Side-chain chemistry of a minibinder against isopentenyl-diphosphate Delta-isomerase

How does a small helical protein hold on to a surface where positive charges and greasy side chains lie side by side? Covering a hydrophobic group is usually favorable, but taking water away from a lysine or arginine has a cost unless a polar partner replaces it. That was the problem posed by a site on bacterial isopentenyl-diphosphate Delta-isomerase, an enzyme of isoprenoid biosynthesis.

The target sequence was: MLETVILVDEKDHPFGTQEKLAAHTIPQRHRAFSVFIFNTQGETLIQRRALGKYHSPGLWANSCCGHPRPGEKVDLAASRRLHEELGFTCPLSPLTTVCYTLKLEKNMWELEYTHVFKGTYEGAIEPNPEEVCEMKWVPPETLRRDVLAHPTHYARWFRLYVLKHFEDIFGSAYLAGSSRI

The starting design, a 92-residue minibinder, was: MVEALMRRAGEIAAEEGVEDPDFKKLLLDDLQWAVGDAAKDENGRPLPAEEQIRVFREDVEGLRRQYEDSRAARRVLRRFLRLFREAVRRAQ

The two are predicted to dock like this:
């Protein structure tokens, strides 16, 4: 696959491009996106990565993630990938950004500046079976507890989102449900 | 062997003052992951002892970057690397 990513510094300033696999093995920091989809009850949609995926096969992760192509706006890339993996689109709003470094198995790394988006959706979901083997809706606090109890069921970046960035990603859905003064 | 190593990792974490339960769990799970990653090659075959040590050292260096904001976690990583090396060599 000749997929190319945008190389960025820790402030998201672009300085070049690189082939996707090489960016994960050299490694080099690159621009990315992650999408968190919620229903009207505040549950988030999580996916289980297909067993044929190059890394983290069979592990649970957020609704969608990926990389903008050179010249592609990151919000449009997020919408494009959401459709490719899950068969739907919806309005996406920026939530936060996360700059992180994670070691993956063997010679693989995640060095990313990631734009995090949220969307609301309740319709039909048609997951691409080459990308996704299972899906479910889960309340954020239930997800957090399960990540703590069974961390090896979850992709390593997803554990980071849930445990280190919980308020930034899930806070509005969670806080809306707990407003009662 | 892995069970004994992970029991000792928990003790090291406590000794180094890693007290937040969520953070401690994450650190210990990353160590257990690294032990497993170093045990076998991509075909599932056991690695020789010195190769296990090399892979584990590389994984620990990656984890040091992930935990750069915690001196306690970095001390746990350093102490556990030494423990792992000794354990693997003894099992030769």
């Amino acid at each position: 696959m000749l997929e190319t990513v945008i190389l960025v510094d820790e402030k998201d300033h672009p300085f070049g491009t690189q082939e996707k696999l090489a960016a994960h093995t050299i490694p080099q920091r690159h621009r990315a996106f992650s999408v968190f989809i919620f229903n009207t009850q505040g549950e988030t949609l999580i996916q289980r990565r297909a067993l044929g995926k190059y890394h983290s096969p069979g592990l649970w992760a957020n609704s969608c993630c990926g990389h903008p192509r050179p010249g592609e706006k990151v919000d449009l890339a997020a919408s494009r990938r959401l459709h490719e993996e899950l068969g739907f689109t919806c309005p996406l709003s920026p939530l936060t950004t996360v700059c992180y470094t994670l070691k993956l198995e063997k010679n693989m790394w995640e060095l990313e500046y990631t734009h995090v988006f949220k969307g609301t959706y309740e319709g039909a979901i048609e997951p691409n079976p080459e990308e996704v083997c299972e899906m479910k809706w889960v309340p954020p606090e239930t997800l957090r507890r399960d990540v703590l109890a069974h961390p090896t069921h979850y992709a390593r970046w997803f554990r980071l989102y849930v445990l280190k960035h919980f308020e930034d990603i899930f806070g509005s859905a969670y806080l809306a449900g707990s407003s009662r003064i | 062997m892995v069970e004994a190593l992970m029991r000792r990792a928990g003790e090291i974490a406590a000794e180094e003052g890693v007290e937040d339960p969520d953070f401690k769990k994450l650190l210990l799970d990353d160590l257990q992951w690294a032990v497993g990653d170093a045990a076998k090659d991509e075909n599932g075959r056991p690695l020789p002892a010195e190769e296990q040590i090399r892979v584990f050292r590389e994984d620990v260096e990656g984890l040091r970057r992930q935990y750069e904001d915690s001196r306690a976690a970095r001390r746990v990583l350093r102490r556990f690397l030494r423990l792992f090396r000794e354990a693997v060599r003894r099992a030769q």

All structures and binding outcomes described here were computed by prediction rather than measured.

The site included a strand and loop, from target Thr101 to Trp109, and a helical patch, from Leu148 to Lys164. The binder faced them with its second and third helices. Each trial was compared with the working design, meaning the best design up to that point.

The first trial, F23L, improved predicted binding. In binder helix 2, neither the old phenylalanine nor the new leucine made steady contact with the target, and elsewhere binder Arg65 lost its contact with target Trp109. A smaller side chain may have let the helices settle differently, but the contacts did not explain the gain. Leu23 entered the working design.

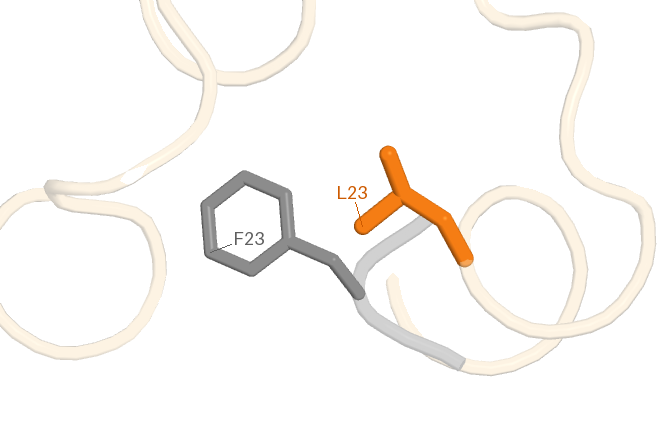
The F23L edit, with the old side chain in gray and the new one in orange; target residues, blue in these close-ups, are too distant to appear here. Each close-up shows one of several predicted models, with close polar atoms joined by dashes; some don't hold up in repeat predictions, and the text doesn't count them.

With L81R, predicted binding was essentially unchanged. This position in binder helix 4 had no lasting contact with the target as leucine or as arginine, which probably explains why so different a side chain mattered so little. The working design kept Leu81.

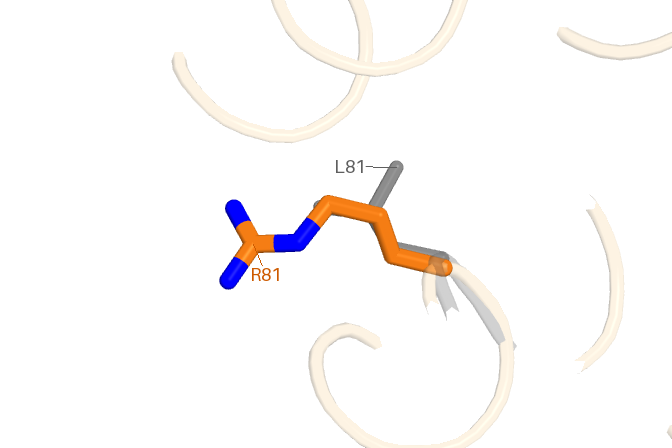
The L81R edit, with no target residue near enough to be drawn.

The third trial combined D37Y and R65E, and the variant was expected to be a far weaker binder. Asp37, in binder helix 2, had rested against target Glu105 and held target Lys106 through a salt bridge and hydrogen bonds involving the backbone. Arg65, in helix 3, had lain against target Thr101. After the edits, the binder could not be placed reliably. Losing the carboxylate beside Lys106 was a plausible cause, though the effects of the two edits could not be separated. Neither was kept.

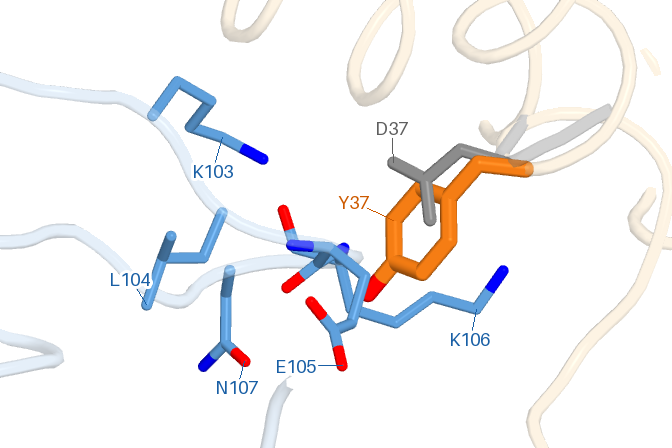
D37Y, with the variant laid onto the earlier design's pose, beside target Lys103, Glu105 and Lys106.

Next came D59Y with G62E, a pair predicted to be very harmful. In binder helix 3, Asp59 had formed a salt bridge with target Lys103, while Gly62 had only grazed target Lys103 and Trp109. The variant had no dependable binding position. A broken charge pair, crowding where glycine had left room, or both could have been responsible, and the pair was dropped.

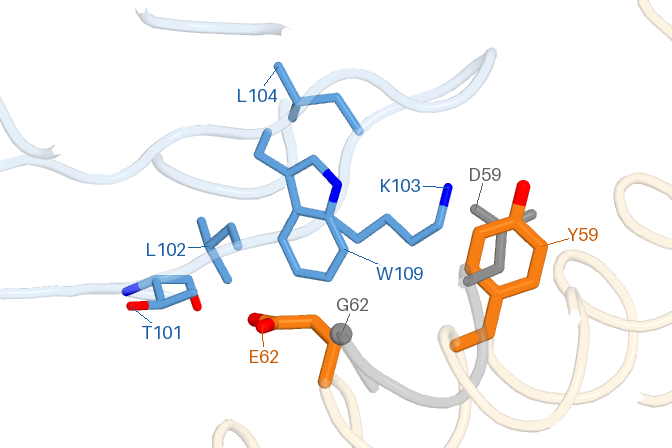
D59Y and G62E beside target Thr101, Leu102, Lys103, Leu104 and Trp109.

D59Y alone also reduced predicted binding sharply, and again no convincing complex emerged. The tyrosine was therefore enough to do the damage without G62E. A bulky, neutral ring cannot replace the salt bridge to target Lys103, which suggested that the charge or compactness of binder Asp59 mattered. The aspartate stayed.

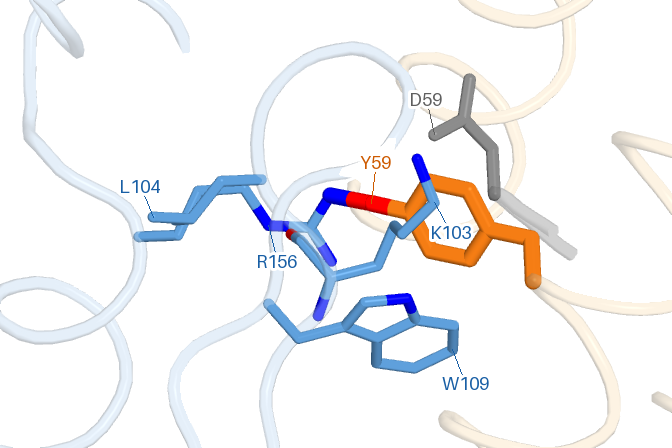
D59Y with target Lys103, Leu104, Trp109 and Arg156.

In the sixth trial, E58R greatly reduced predicted binding. Glu58, in binder helix 3, had made only glancing contact with target Lys103, Lys106, Asn107 and Trp109, yet with arginine there the binder's placement became uncertain. Charges act beyond touching distance, so a positive group near those lysines may have turned attraction into repulsion. Glu58 was retained.

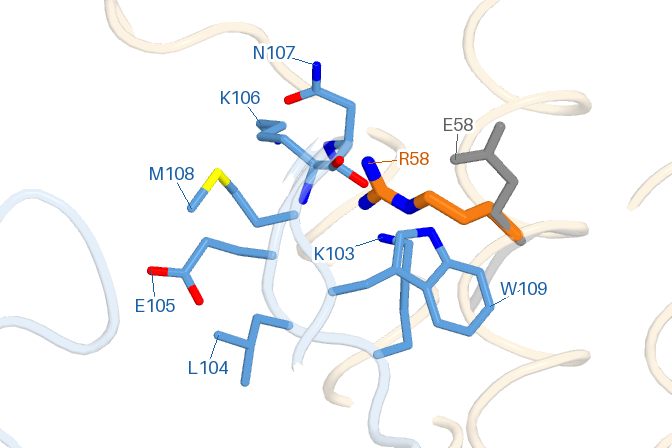
E58R, overlaid on the earlier design's pose, near target Lys103, Lys106, Asn107 and Trp109.

D29S was predicted to be helpful. Asp29, in binder helix 2, had pressed against target Pro151, whereas serine only brushed Pro151 and Thr152. A proline ring offers a carboxylate nothing in return for lost water, so a small neutral side chain may have been cheaper to place there, even with less contact. Ser29 joined Leu23 in the working design.

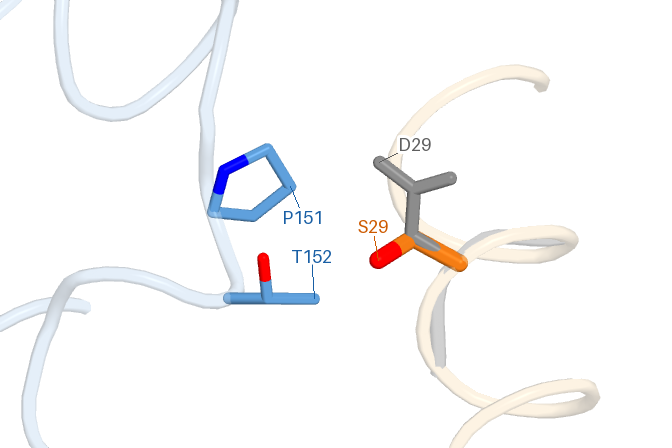
D29S beside target Pro151 and Thr152.

Pairing L26Y with Y67R gave what was expected to be a much weaker binder. Leu26, in binder helix 2, had nestled against target Pro151 and Leu163, while Tyr67, in helix 3, had no steady partner on the target. The variant yielded no trustworthy pose. Tyrosine may have been too large or too polar for the leucine's place, but the new arginine could also have been at fault. Both edits were set aside.

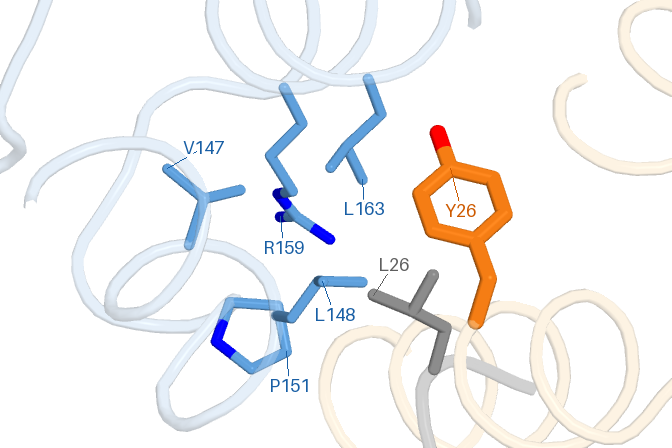
L26Y among target Val147, Leu148, Pro151, Arg159 and Leu163.

The ninth trial made L26N and E61A, and predicted binding was greatly reduced. Binder Leu26 had covered target Pro151 and Leu163, and Glu61, in helix 3, had just reached target Trp109. With both replaced, the complex was too uncertain to show new contacts. A polar amide on a hydrophobic patch seemed the likelier cause, although this trial did not isolate it. The working design stood.

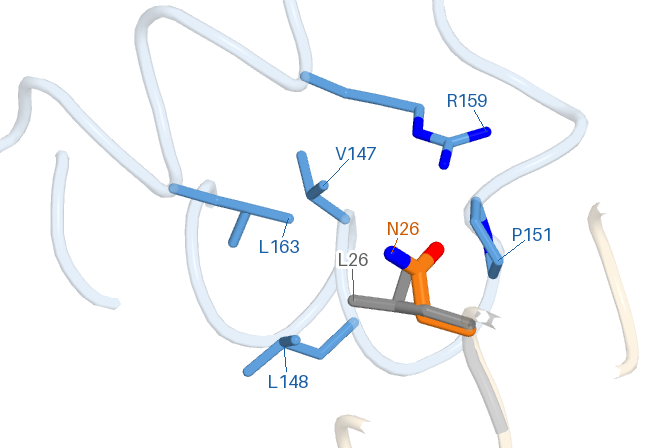
L26N, laid onto the earlier design's pose, near target Leu148, Pro151, Arg159 and Leu163.

The tenth trial made K40M and Q66F, and predicted binding was greatly improved. At position 40, in a binder loop, methionine kept the backbone hydrogen bond to target Lys106. In helix 3, Gln66 had touched target Leu102 and hydrogen-bonded to Arg156. Phe66 instead lay against target Leu160 and Lys164, with a backbone hydrogen bond to the latter. Elsewhere, binder Asp22 gained contact and a hydrogen bond with target Ser179, and binder Asp37 gained a salt bridge to target Lys103.

An aromatic ring suits a leucine and the hydrocarbon stem of a lysine, which made Phe66 an attractive explanation, but the gain belonged to the pair. Both edits were carried forward.

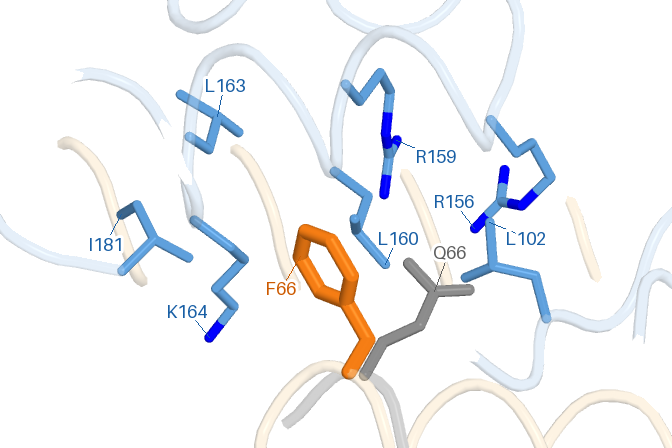
Q66F with target Leu102, Arg156, Leu160, Lys164 and their neighbors.

D37F was predicted to be strongly harmful. Binder Asp37 by now bridged to both Lys103 and Lys106 of the target, in addition to its hydrogen bonds, and the phenylalanine variant found no reliable seat. As in the earlier trial containing D37Y, an aromatic ring had replaced the carboxylate, so this basic stretch appeared to favor a small acid. Asp37 remained.

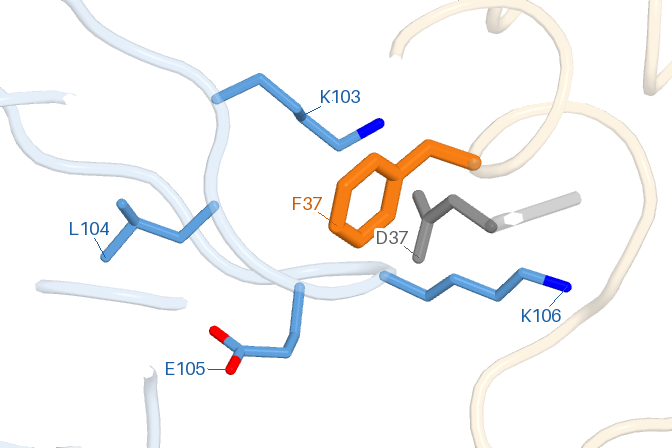
D37F beside target Lys103, Leu104, Glu105 and Lys106.

E61F left predicted binding about where it was. In the working design, binder Glu61 leaned on target Trp109, and phenylalanine did the same. That contact apparently needed no charge and gained little from a ring, so the edit was not adopted.

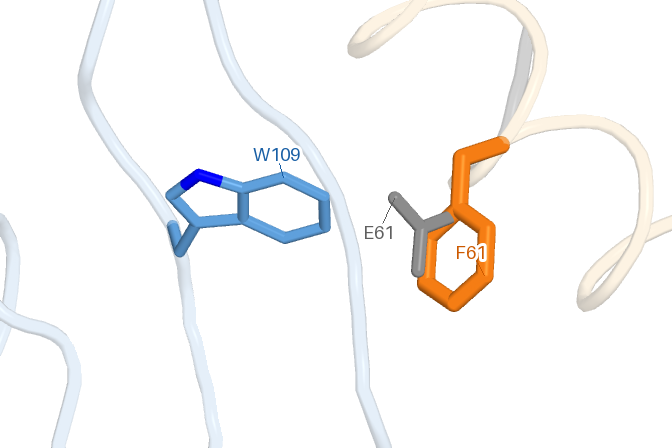
E61F next to target Trp109.

The L26D variant was expected to bind far more weakly. Binder Leu26 had been sitting against target Pro151 and Ile181, and with aspartate no credible arrangement was found. This time position 26 was changed alone. Along with the tyrosine and asparagine variants, the result suggested a need for a nonpolar side chain of about leucine's size. Leu26 was kept.

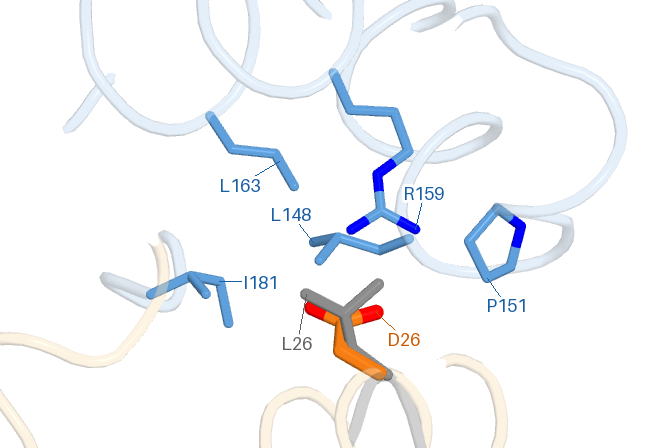
L26D, superimposed on the earlier design's pose, among target Leu148, Pro151, Arg159, Leu163 and Ile181.

F66V reduced predicted binding by a wide margin. Valine preserved the backbone hydrogen bond to target Lys164 but lost the ring's packing against Leu160 and Lys164. Binder Asp22 also let go of target Ser179, and binder Glu58 of target Trp109, although binder Leu26 gained contact with target Leu163. Being hydrophobic was evidently not enough, and valine was probably too short to span the gap. Phe66 stayed.

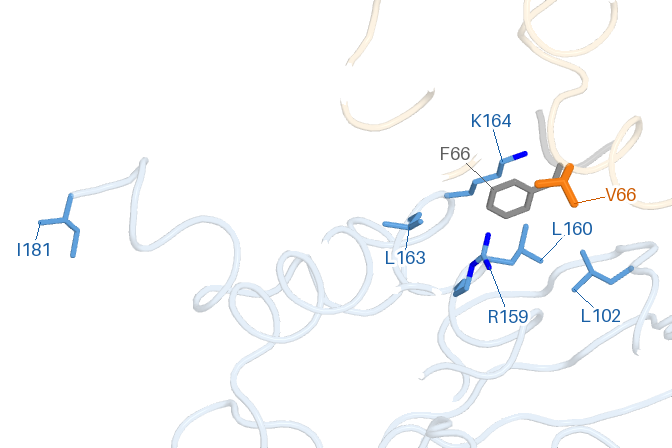
F66V with target Leu102, Leu160, Leu163, Lys164 and their neighbors.

G62D was predicted to be harmless, with no clear benefit. Where binder Gly62 had only skimmed the target, aspartate settled against target Leu102 and Lys103 and hydrogen-bonded to the Lys103 backbone. Binder Leu47 and Val55 reached target Lys106, and binder Glu58 formed a salt bridge with Lys103. However, binder Trp33 lost contact with target Leu104 and Glu105, as did binder Glu61 with target Trp109. The gains and losses may have cancelled, and Gly62 was retained.

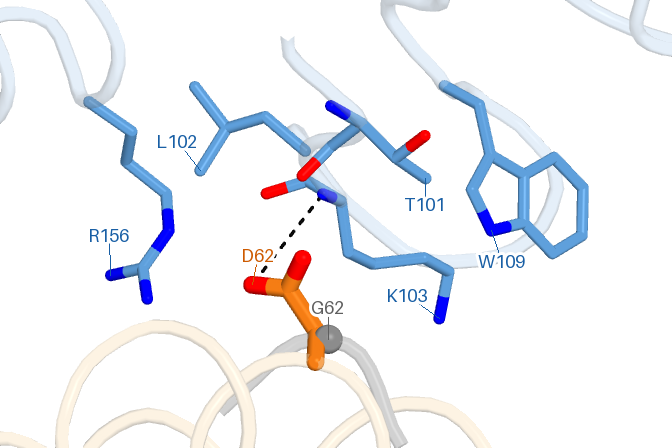
G62D beside target Thr101, Leu102, Lys103, Trp109 and Arg156.

The best design overall carried F23L, D29S, K40M and Q66F. Its predicted binding was much improved over the start, and its interface was modelled with confidence.

Its sequence was: MVEALMRRAGEIAAEEGVEDPDLKKLLLSDLQWAVGDAAMDENGRPLPAEEQIRVFREDVEGLRRFYEDSRAARRVLRRFLRLFREAVRRAQ

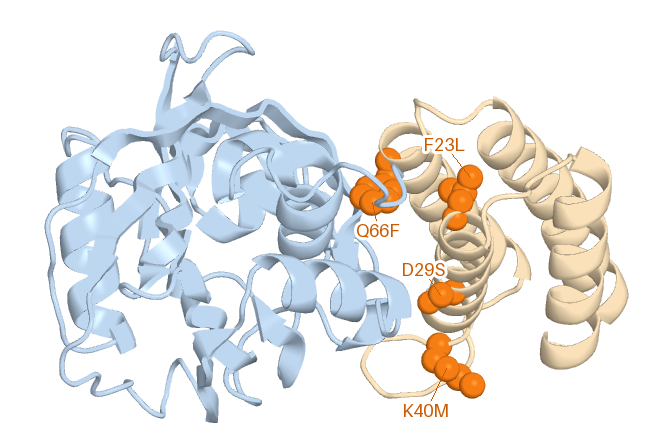
The whole final complex, with the target in pale blue, the binder in pale orange and the side chains changed by F23L, D29S, K40M and Q66F as orange spheres.

The predictions favored a binder that met the target's basic residues with acids. Binder Asp37 paired with target Lys103 and Lys106, and binder Asp59 with Lys103, with Glu58 close by. Binder Asp30 bridged to target Arg156 and Arg159, and binder Trp33 lay across target Leu104, Glu105 and Arg156, although neither was tested by an edit.

On the hydrophobic side, the predictions favored leucine at binder position 26, against target Pro151 and Ile181, and a large aromatic ring at 66, against target Leu160 and Lys164. They preferred a small neutral residue at 29 and leucine at 23, which touched target Ile181 in the final model. Binder Met40 made its contact through the backbone, and its own contribution remained unknown. Positions 61 and 81 tolerated the replacements tried, and 62 tolerated aspartate. What the predictions argued against was an aromatic ring in place of the acid at 37 or 59, a positive charge at 58, a polar side chain at 26, and a short one at 66.